A binder for this site has to satisfy two kinds of chemistry at once. Greasy side chains, one of them an exposed phenylalanine, want to be covered, while the acidic and basic groups around them want partners of opposite charge. The target is the Toprim domain of reverse gyrase from Caldanaerobacter subterraneus subsp. tengcongensis, an enzyme that introduces positive supercoils into DNA. Structures and outcomes alike are computed here; nothing comes from an assay.

Target sequence: SRMIIVESPTKAQTISKFLEKSSTRRYGSLMVHESITQEGILLLTASKGHLYDLETKTGLHGVEINDGRFIPYYNSIKRCSSCGAQFTDELPRCPYCNSDKIDDKKKILEALRDIAMEVDEVIIATDPDVEGEKIGWDISQYIKPVNKNVQRIEMHEI

Starting binder: QKKKKLSAEEWGALVGFAYIVMERDVPDEIKELLKKLVKVVTNNLDYEKGIEIVKEIKERLKKLGIPDEYIDSEARRLEKILKNN

A model of the two together, with the target as the first chain:
Amino acid sequence: SRMIIVESPTKAQTISKFLEKSSTRRYGSLMVHESITQEGILLLTASKGHLYDLETKTGLHGVEINDGRFIPYYNSIKRCSSCGAQFTDELPRCPYCNSDKIDDKKKILEALRDIAMEVDEVIIATDPDVEGEKIGWDISQYIKPVNKNVQRIEMHEI
Amino acid sequence: QKKKKLSAEEWGALVGFAYIVMERDVPDEIKELLKKLVKVVTNNLDYEKGIEIVKEIKERLKKLGIPDEYIDSEARRLEKILKNN
Repeated sequence: SRMIIVESPTKAQTISKFLEKSSTRRYGSLMVHESITQEGILLLTASKGHLYDLETKTGLHGVEINDGRFIPYYNSIKRCSSCGAQFTDELPRCPYCNSDKIDDKKKILEALRDIAMEVDEVIIATDPDVEGEKIGWDISQYIKPVNKNVQRIEMHEI
Repeated sequence: QKKKKLSAEEWGALVGFAYIVMERDVPDEIKELLKKLVKVVTNNLDYEKGIEIVKEIKERLKKLGIPDEYIDSEARRLEKILKNN
């Protein structure tokens, strides 16, 4: 079995339309398209855009200087469900409206890792631009501890 | 020699070609050819038939006047990969 990860849910939906015996299932916060092939199950899903960014309240915009070296602090992107603000710091409440209704993109990464434990190969097929390469790198680093068979493939050129 | 599964490169080329064709808002007959292409390559592992379907899609798209510079590039990549298995 294999998982293919593309950059957006729209792209995953388009691809699913020509897969044989395709069905859709939810894995935590992810919508996953399943297709039955002669080699087994193919899973197709999306990262839903950027997953990580620098923290904003640690050091100077997520960077500390220690002994002449820059130390970046990265974290998963959060979104406040009440006001729509995005932030990366681990905070109990939204820093803009004080709501406790926070959606954390770490849930996407956790779902991807859970699936990665069950498949033989993970194929990262995000776009071959700066954003897509960053998304692919973030996913591969998060998955590597549970699946060493991760490959980066370009799907098309523009 | 009989293969039992597609490589990651074969999957990428197949899905990439189908995706870029679908982005052109093609008529249903092309969409059905894409579904047939995927089935023939992934289920039957019949790469010669797959190449035939790719060529048919290219020919029909030319008759429809749809720009094919990017489609031709993806089609050549897919055909090369299917021939080399």

The starting binder is a small helical protein. Its first helix lays Trp11, Val15, Ala18, Tyr19 and Met22 along the target, and its second helix adds Lys35 and Val38 against target Phe18. On the fourth helix, Arg77 pairs with target Glu157. Each variant below is compared with the reference, meaning the best design so far.

## W11E

Does the W11E variant outperform the reference at binding?

Result: No, it is predicted to underperform by a wide margin. In the reference, binder Trp11, on the first helix, packs against target Arg2, Thr37 and Leu42 and hydrogen-bonds to target Glu39. With Glu11 the model settles on no reliable pose. A likely reason is the loss of a broad aromatic surface. The reference stays.

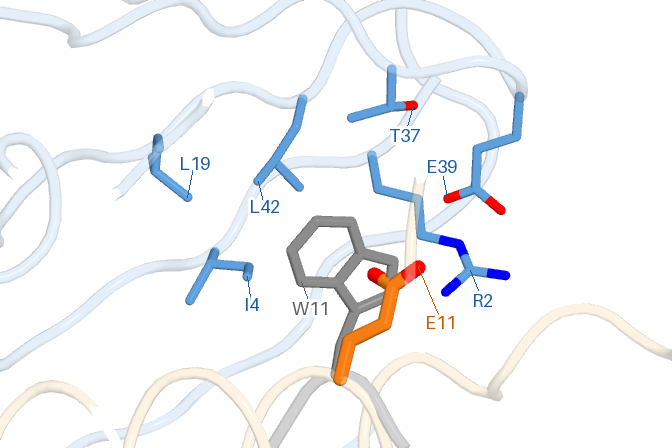
Close-up of W11E laid onto the earlier design's pose, with the old side chain in gray, the new one in orange and target residues Arg2, Ile4, Leu19, Thr37, Glu39 and Leu42 in blue. Dashes in these pictures mark polar contacts in a single prediction; only those that persist from model to model count as bonds in the text.

## A8I

If A8I were the only difference from the reference, would binding remain the same?

Result: No, it is predicted to decrease, plainly. Binder Ala8, near the start of the first helix, packs on target Ile123 and Gln151. Ile8 is also hydrophobic but bulkier, and the prediction gives no dependable placement. Crowding is a reasonable inference. Ala8 is kept.

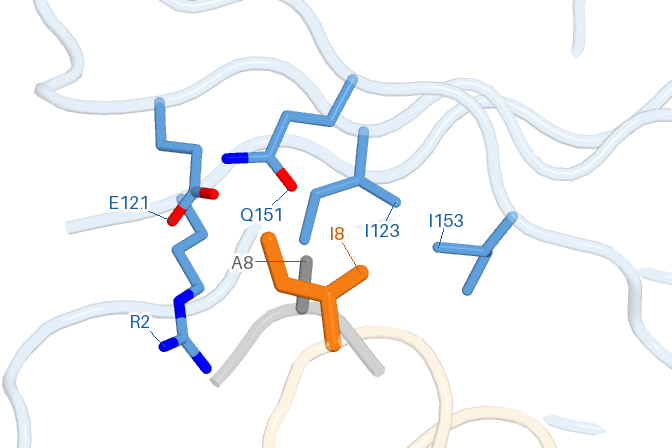
Close-up of A8I beside target residues Arg2, Glu121, Ile123, Gln151 and Ile153.

## W11E/K39R/S73Y

Does W11E/K39R/S73Y confer improved recognition of the target?

Result: No, recognition is predicted to worsen greatly. Trp11 makes the contacts described above, Lys39 on the second helix packs on target Glu20, and Ser73 on the fourth helix only grazes target Glu157. No trustworthy interface replaces them. W11E alone has already scored poorly, so it may account for much of this, but the set cannot show what the other two edits do. The reference is unchanged.

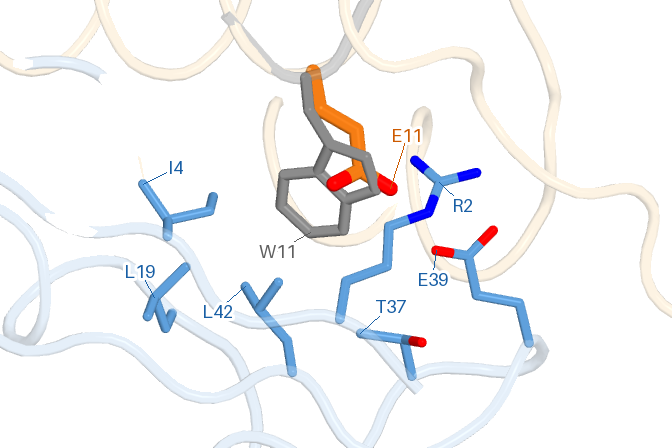
Close-up of W11E laid onto the earlier design's pose, with target residues Arg2, Ile4, Leu19, Thr37, Glu39 and Leu42.

## L6V/E9F/K35R

Does L6V/E9F/K35R weaken or strengthen the binder's grip on the target?

Result: Neither; the predicted grip is essentially unchanged. Arg35 gives up Lys35's packing on target Phe18 and hydrogen-bonds to the backbone of target Lys17. Val6 keeps the backbone hydrogen bond to Arg2 but loses the one to Glu39, and Phe9, like Glu9, makes only slight contact with Ile153. Elsewhere, Trp11 trades its Arg2 and Glu39 contacts for Ile4, and Tyr70 gains a hydrogen bond to His156. Gains and losses seem to offset each other. None of these edits is carried forward.

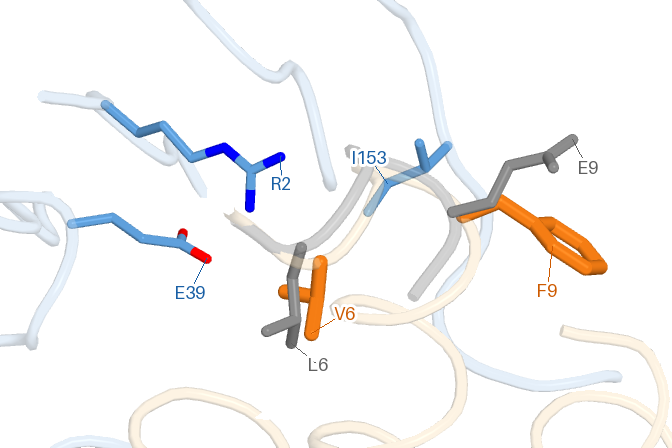
Close-up of L6V/E9F with target residues Arg2, Glu39 and Ile153.

## S73Y

How does the S73Y variant compare with the reference in its affinity for the target?

Result: It is predicted to match the reference closely. Ser73 has little to do at the interface, whereas Tyr73 hydrogen-bonds to target Glu157 and packs on Glu157 and Ile158. Meanwhile Trp11 loses its hydrogen bond to Glu39 and picks up packing on Ile4. The new contacts bring no predicted net benefit, perhaps because of that loss. Ser73 remains.

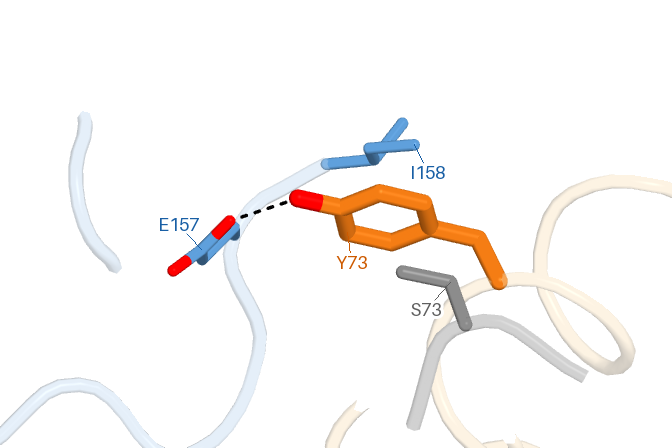
Close-up of S73Y with target residues Glu157 and Ile158.

## E9Y/K35I/K39H

How should the E9Y/K35I/K39H variant be ranked against the reference in binding the target?

Result: Below the reference, plainly, by prediction. Lys35 packs on target Phe18 and Lys39 on target Glu20, while Glu9 contributes little. The variant yields no well-defined interface. Both lysine edits reduce positive charge, which may matter beside acidic Glu20, though three edits together leave the cause open. The reference holds.

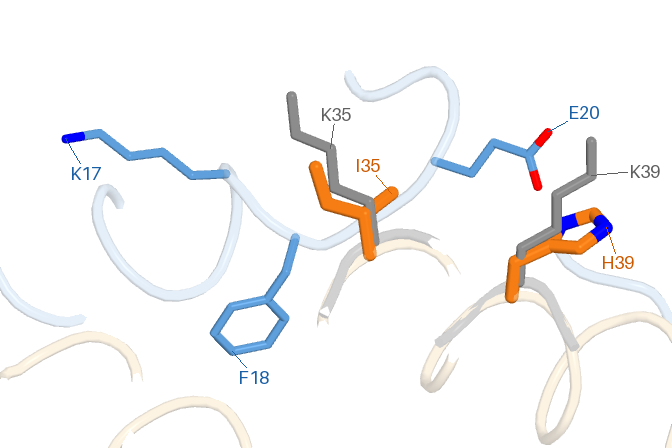
Close-up of K35I/K39H with target residues Lys17, Phe18 and Glu20.

## W11D/G16F/A18W

Does the W11D/G16F/A18W variant outperform the reference at binding?

Result: No, it is predicted to fall far behind. All three sites are on the first helix: Trp11 packs broadly, Gly16 sits close to target Met155 and His156, and Ala18 packs on target Phe18. The model finds no convincing pose for the replacements. Large aromatics at two small positions may crowd the interface, but the edits are not separated. None is adopted.

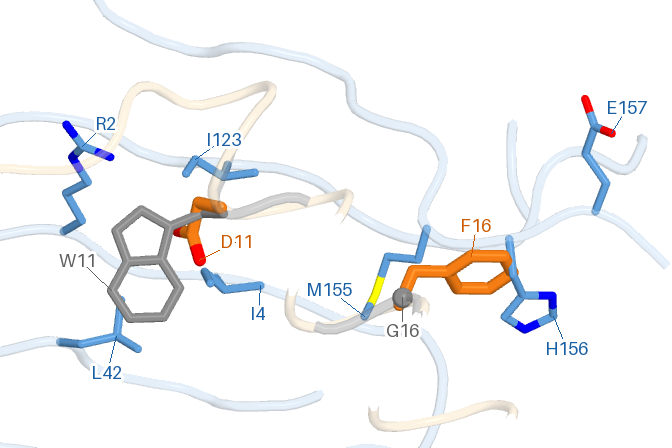
Close-up of W11D/G16F laid onto the earlier design's pose, with target residues Arg2, Ile4, Leu42, Ile123, Met155, His156 and Glu157.

## K35D

If K35D were the only difference from the reference, would binding remain the same?

Result: No, it is predicted to decrease sharply. Lys35 lays its long side chain against target Phe18. Asp35 is short and negatively charged, and its placement is left unresolved. The lost reach is a plausible cause, and the nearby positive charge of target Lys17 evidently does not compensate. Lys35 stays.

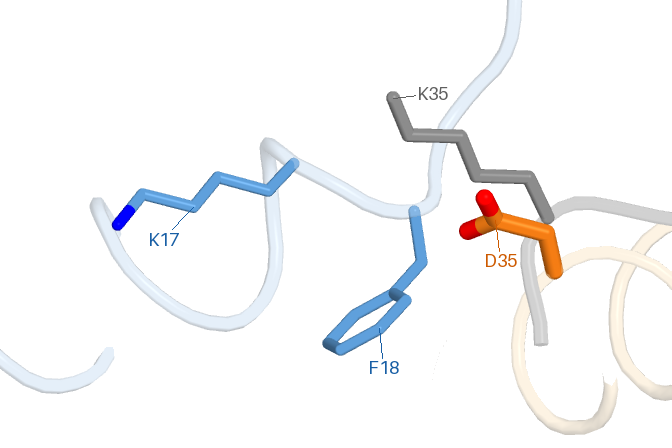
Close-up of K35D with target residues Lys17 and Phe18.

## L6I/W11T/Y70H

Does L6I/W11T/Y70H confer improved recognition of the target?

Result: No, recognition is predicted to worsen plainly. Leu6 makes backbone hydrogen bonds to target Arg2 and Glu39, Trp11 packs nearby, and Tyr70 on the fourth helix packs on target Ile158. None of these contacts can be confirmed in the variant. Thr11 and His70 are both smaller than the aromatics they replace, so lost packing is a fair guess. The reference carries on.

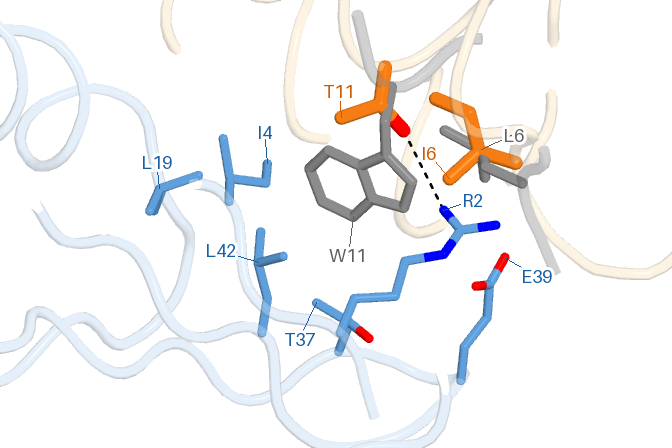
Close-up of L6I/W11T with target residues Arg2, Ile4, Leu19, Thr37, Glu39 and Leu42.

## V15F/T42L/L45W

Does V15F/T42L/L45W weaken or strengthen the binder's grip on the target?

Result: It strengthens it, plainly, by prediction. Val15 packs on target Ile15, Phe18 and Met155; Phe15 keeps Ile15 and adds Leu19. Leu42 lies near Leu19, Thr37 and Glu39, and Trp45 packs on Gln38, which Leu45 hardly meets. Trp11 again loses its Glu39 hydrogen bond. Larger hydrophobic surfaces probably help, but the three edits share the credit. All three enter the new reference.

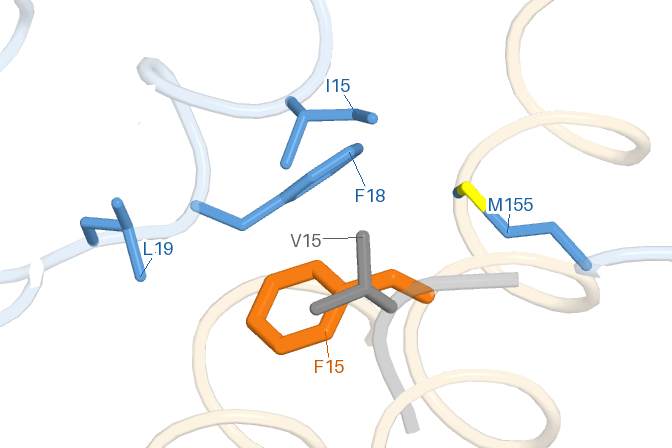
Close-up of V15F with target residues Ile15, Phe18, Leu19 and Met155.

## K39R

How does the K39R variant compare with the new reference in its affinity for the target?

Result: It is predicted to match it closely. In this reference Lys39 both packs on target Glu20 and forms a salt bridge with it, and Arg39 does the same. Asn43 loses a hydrogen bond to Glu20, while Ala8 gains packing on Gln151 and Phe15 on Phe18. Keeping the positive charge likely explains the tie. Lys39 is retained.

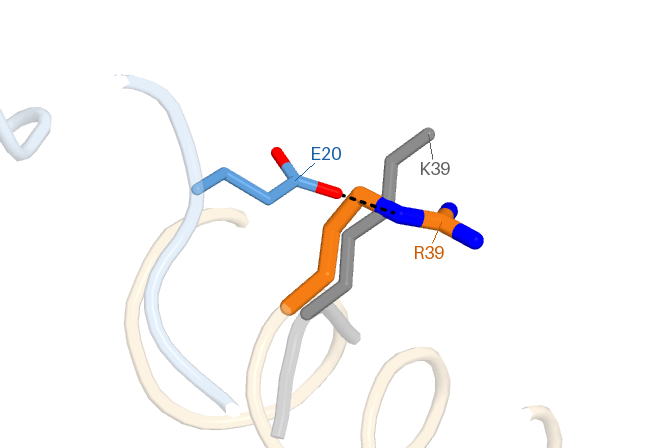
Close-up of K39R with target residue Glu20.

## A18W/K39Y/S73Q

How should the A18W/K39Y/S73Q variant be ranked against the reference in binding the target?

Result: Far below the reference, by prediction. Ala18 packs on target Phe18, Lys39 pairs with target Glu20, and Ser73 has no lasting contact. The variant's interface cannot be placed with any assurance. Tyr39 gives up the charge that meets Glu20, and Trp18 is much bulkier than alanine; either could hurt. The reference survives intact.

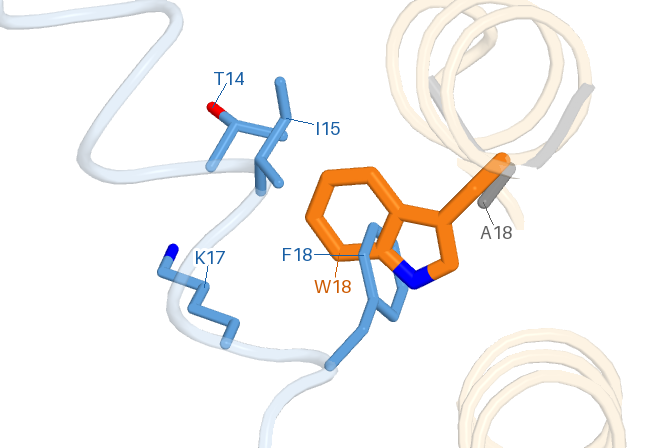
Close-up of A18W laid onto the earlier design's pose, with target residues Thr14, Ile15, Lys17 and Phe18.

## Y19R/K39E/E74Q

Does the Y19R/K39E/E74Q variant outperform the reference at binding?

Result: No, it is predicted to underperform heavily. Tyr19 packs on target Lys11 and Thr14, Lys39 pairs with Glu20, and Glu74 packs on His156 and hydrogen-bonds to the backbone of Glu157. The variant offers no reliable substitutes. Arg19 and Glu39 each bring a charge toward a like charge on the target, a probable source of repulsion. Nothing is carried forward.

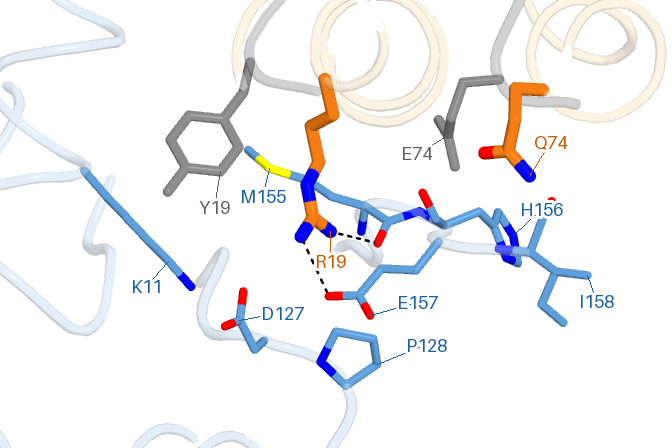
Close-up of Y19R/E74Q with target residues Lys11, Asp127, Pro128, Met155, His156, Glu157 and Ile158.

## L34Q/W45N/E74Y

If L34Q/W45N/E74Y were the only difference from the reference, would binding remain the same?

Result: No, it is predicted to decrease plainly. Gln34 still packs on target Phe18, and Tyr74 keeps Glu74's contacts while adding a hydrogen bond to His156. Asn45, however, loses Trp45's packing on Gln38, and Met22 leaves Thr14. The missing tryptophan surface is one candidate cause, not an isolated one. The reference remains.

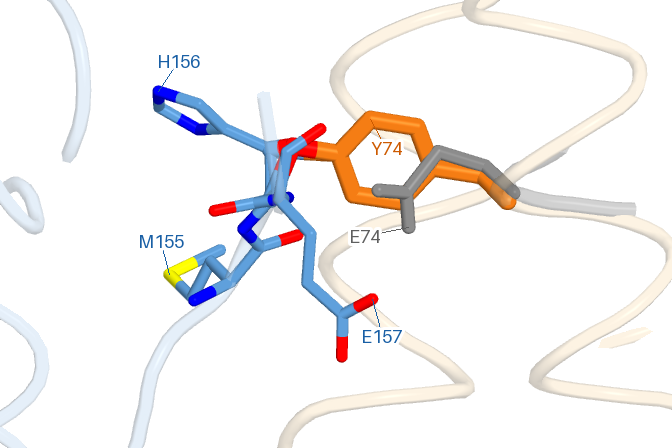
Close-up of E74Y with target residues Met155, His156 and Glu157.

## K5P/W11E/I20V

Does K5P/W11E/I20V confer improved recognition of the target?

Result: Yes, recognition is predicted to improve by a large margin. Lys5 sits near target Arg2, a like charge; Pro5 removes that clash and still packs on Glu39. Trp11 packs on Ile4 and Met155, whereas Glu11 forms a salt bridge with Arg2. Val20 packs on His156, where Ile20 has no steady contact. Phe15 also reaches Ile4, although Leu6 loses its contacts with Arg2 and Glu39. Better charge matching around Arg2 is a likely contributor. W11E fares badly alone in the starting design, so its effect seems to depend on context. All three edits join the reference.

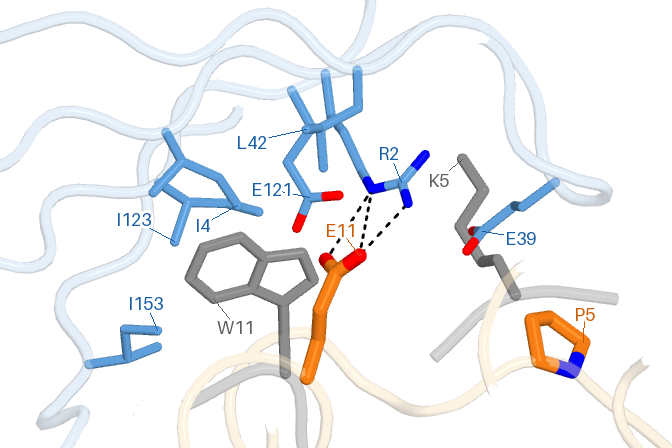
Close-up of K5P/W11E with target residues Arg2, Ile4, Glu39, Leu42, Glu121, Ile123 and Ile153.

## G12I/F15S/V38M

Does G12I/F15S/V38M weaken or strengthen the binder's grip on the target?

Result: It weakens it severely, by prediction. Phe15 now packs on target Ile4, Ile15, Leu19, Leu42 and Met155, Val38 packs on Phe18, and Gly12 lies close to Ile153 and Met155. The model commits to no pose for the variant. Small, polar Ser15 cannot fill phenylalanine's space, a likely problem, though the other edits may add to it. Phe15 stays.

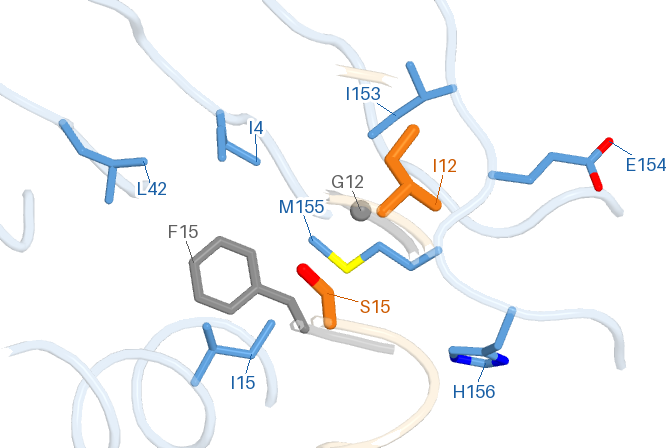
Close-up of G12I/F15S laid onto the earlier design's pose, with target residues Ile4, Ile15, Leu42, Ile153, Glu154, Met155 and His156.

## G16L/K35E/Y70V

How does the G16L/K35E/Y70V variant compare with the reference in its affinity for the target?

Result: It is predicted to fall far short. Lys35 packs on target Phe18, and Tyr70 hydrogen-bonds to His156 and to the backbone of Glu157. Neither role is reliably refilled. Val70 has no side-chain group to make those hydrogen bonds, which may contribute alongside the changes at 16 and 35. The reference is untouched.

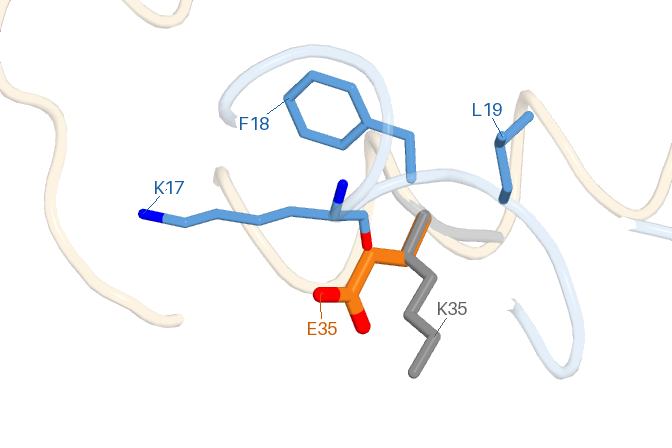
Close-up of K35E laid onto the earlier design's pose, with target residues Lys17, Phe18 and Leu19.

## A18V

How should the A18V variant be ranked against the reference in binding the target?

Result: Above the reference, plainly, by prediction. Ala18 and Val18 both pack on target Phe18, and no other contact changes. Valine's somewhat larger hydrophobic side chain may cover the ring better, but the contacts alone do not prove it. A18V is adopted.

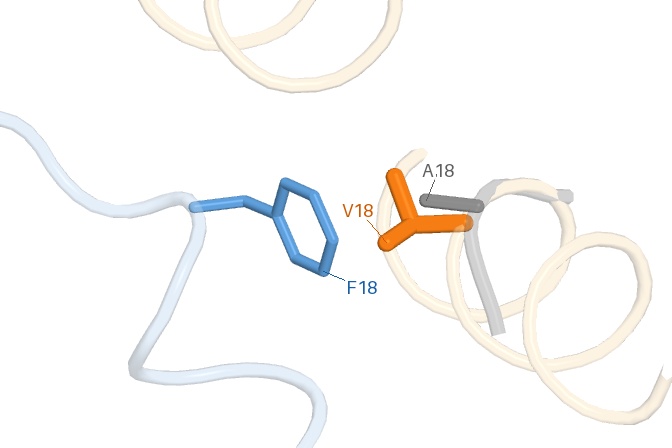
Close-up of A18V with target residue Phe18.

## What this target wants from a binder

The last variant is the overall best, predicted to rank far above the starting design. It carries K5P, W11E, V15F, A18V, I20V, T42L and L45W.

Final binder: QKKKPLSAEEEGALFGFVYVVMERDVPDEIKELLKKLVKVVLNNWDYEKGIEIVKEIKERLKKLGIPDEYIDSEARRLEKILKNN

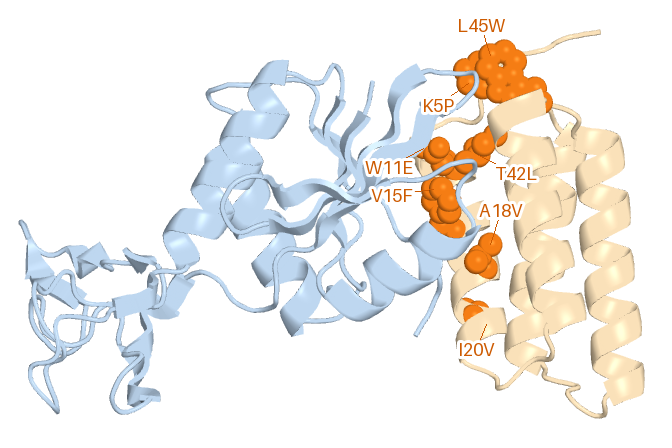
The whole final complex, with the target in pale blue, the binder in pale orange and the side chains that differ from the start as orange spheres.

The predictions favor a hydrophobic center. Phe15 fills the space among target Ile4, Ile15, Leu19, Leu42 and Met155, while Val18, Met22, Leu34 and Val38 cover Phe18. Position 18 favors modest bulk: valine helps, and tryptophan appears only in losing sets. Position 35 favors a long, basic side chain; aspartate alone is costly, and arginine appears in a set that ties.

Charge should complement the target. Position 39 favors lysine or arginine facing Glu20. Glu11 suits Arg2 in the final setting, but not as a lone change to the start. On the fourth helix, Tyr70 and Glu74 serve the stretch around His156, and their replacements appear only in losing sets.

What to avoid is extra bulk at Ala8 and, more tentatively, at Gly12 and Gly16, where larger residues were tried only in combination. Position 73 tolerates tyrosine without predicted gain. Whether any of these designs truly binds remains unknown.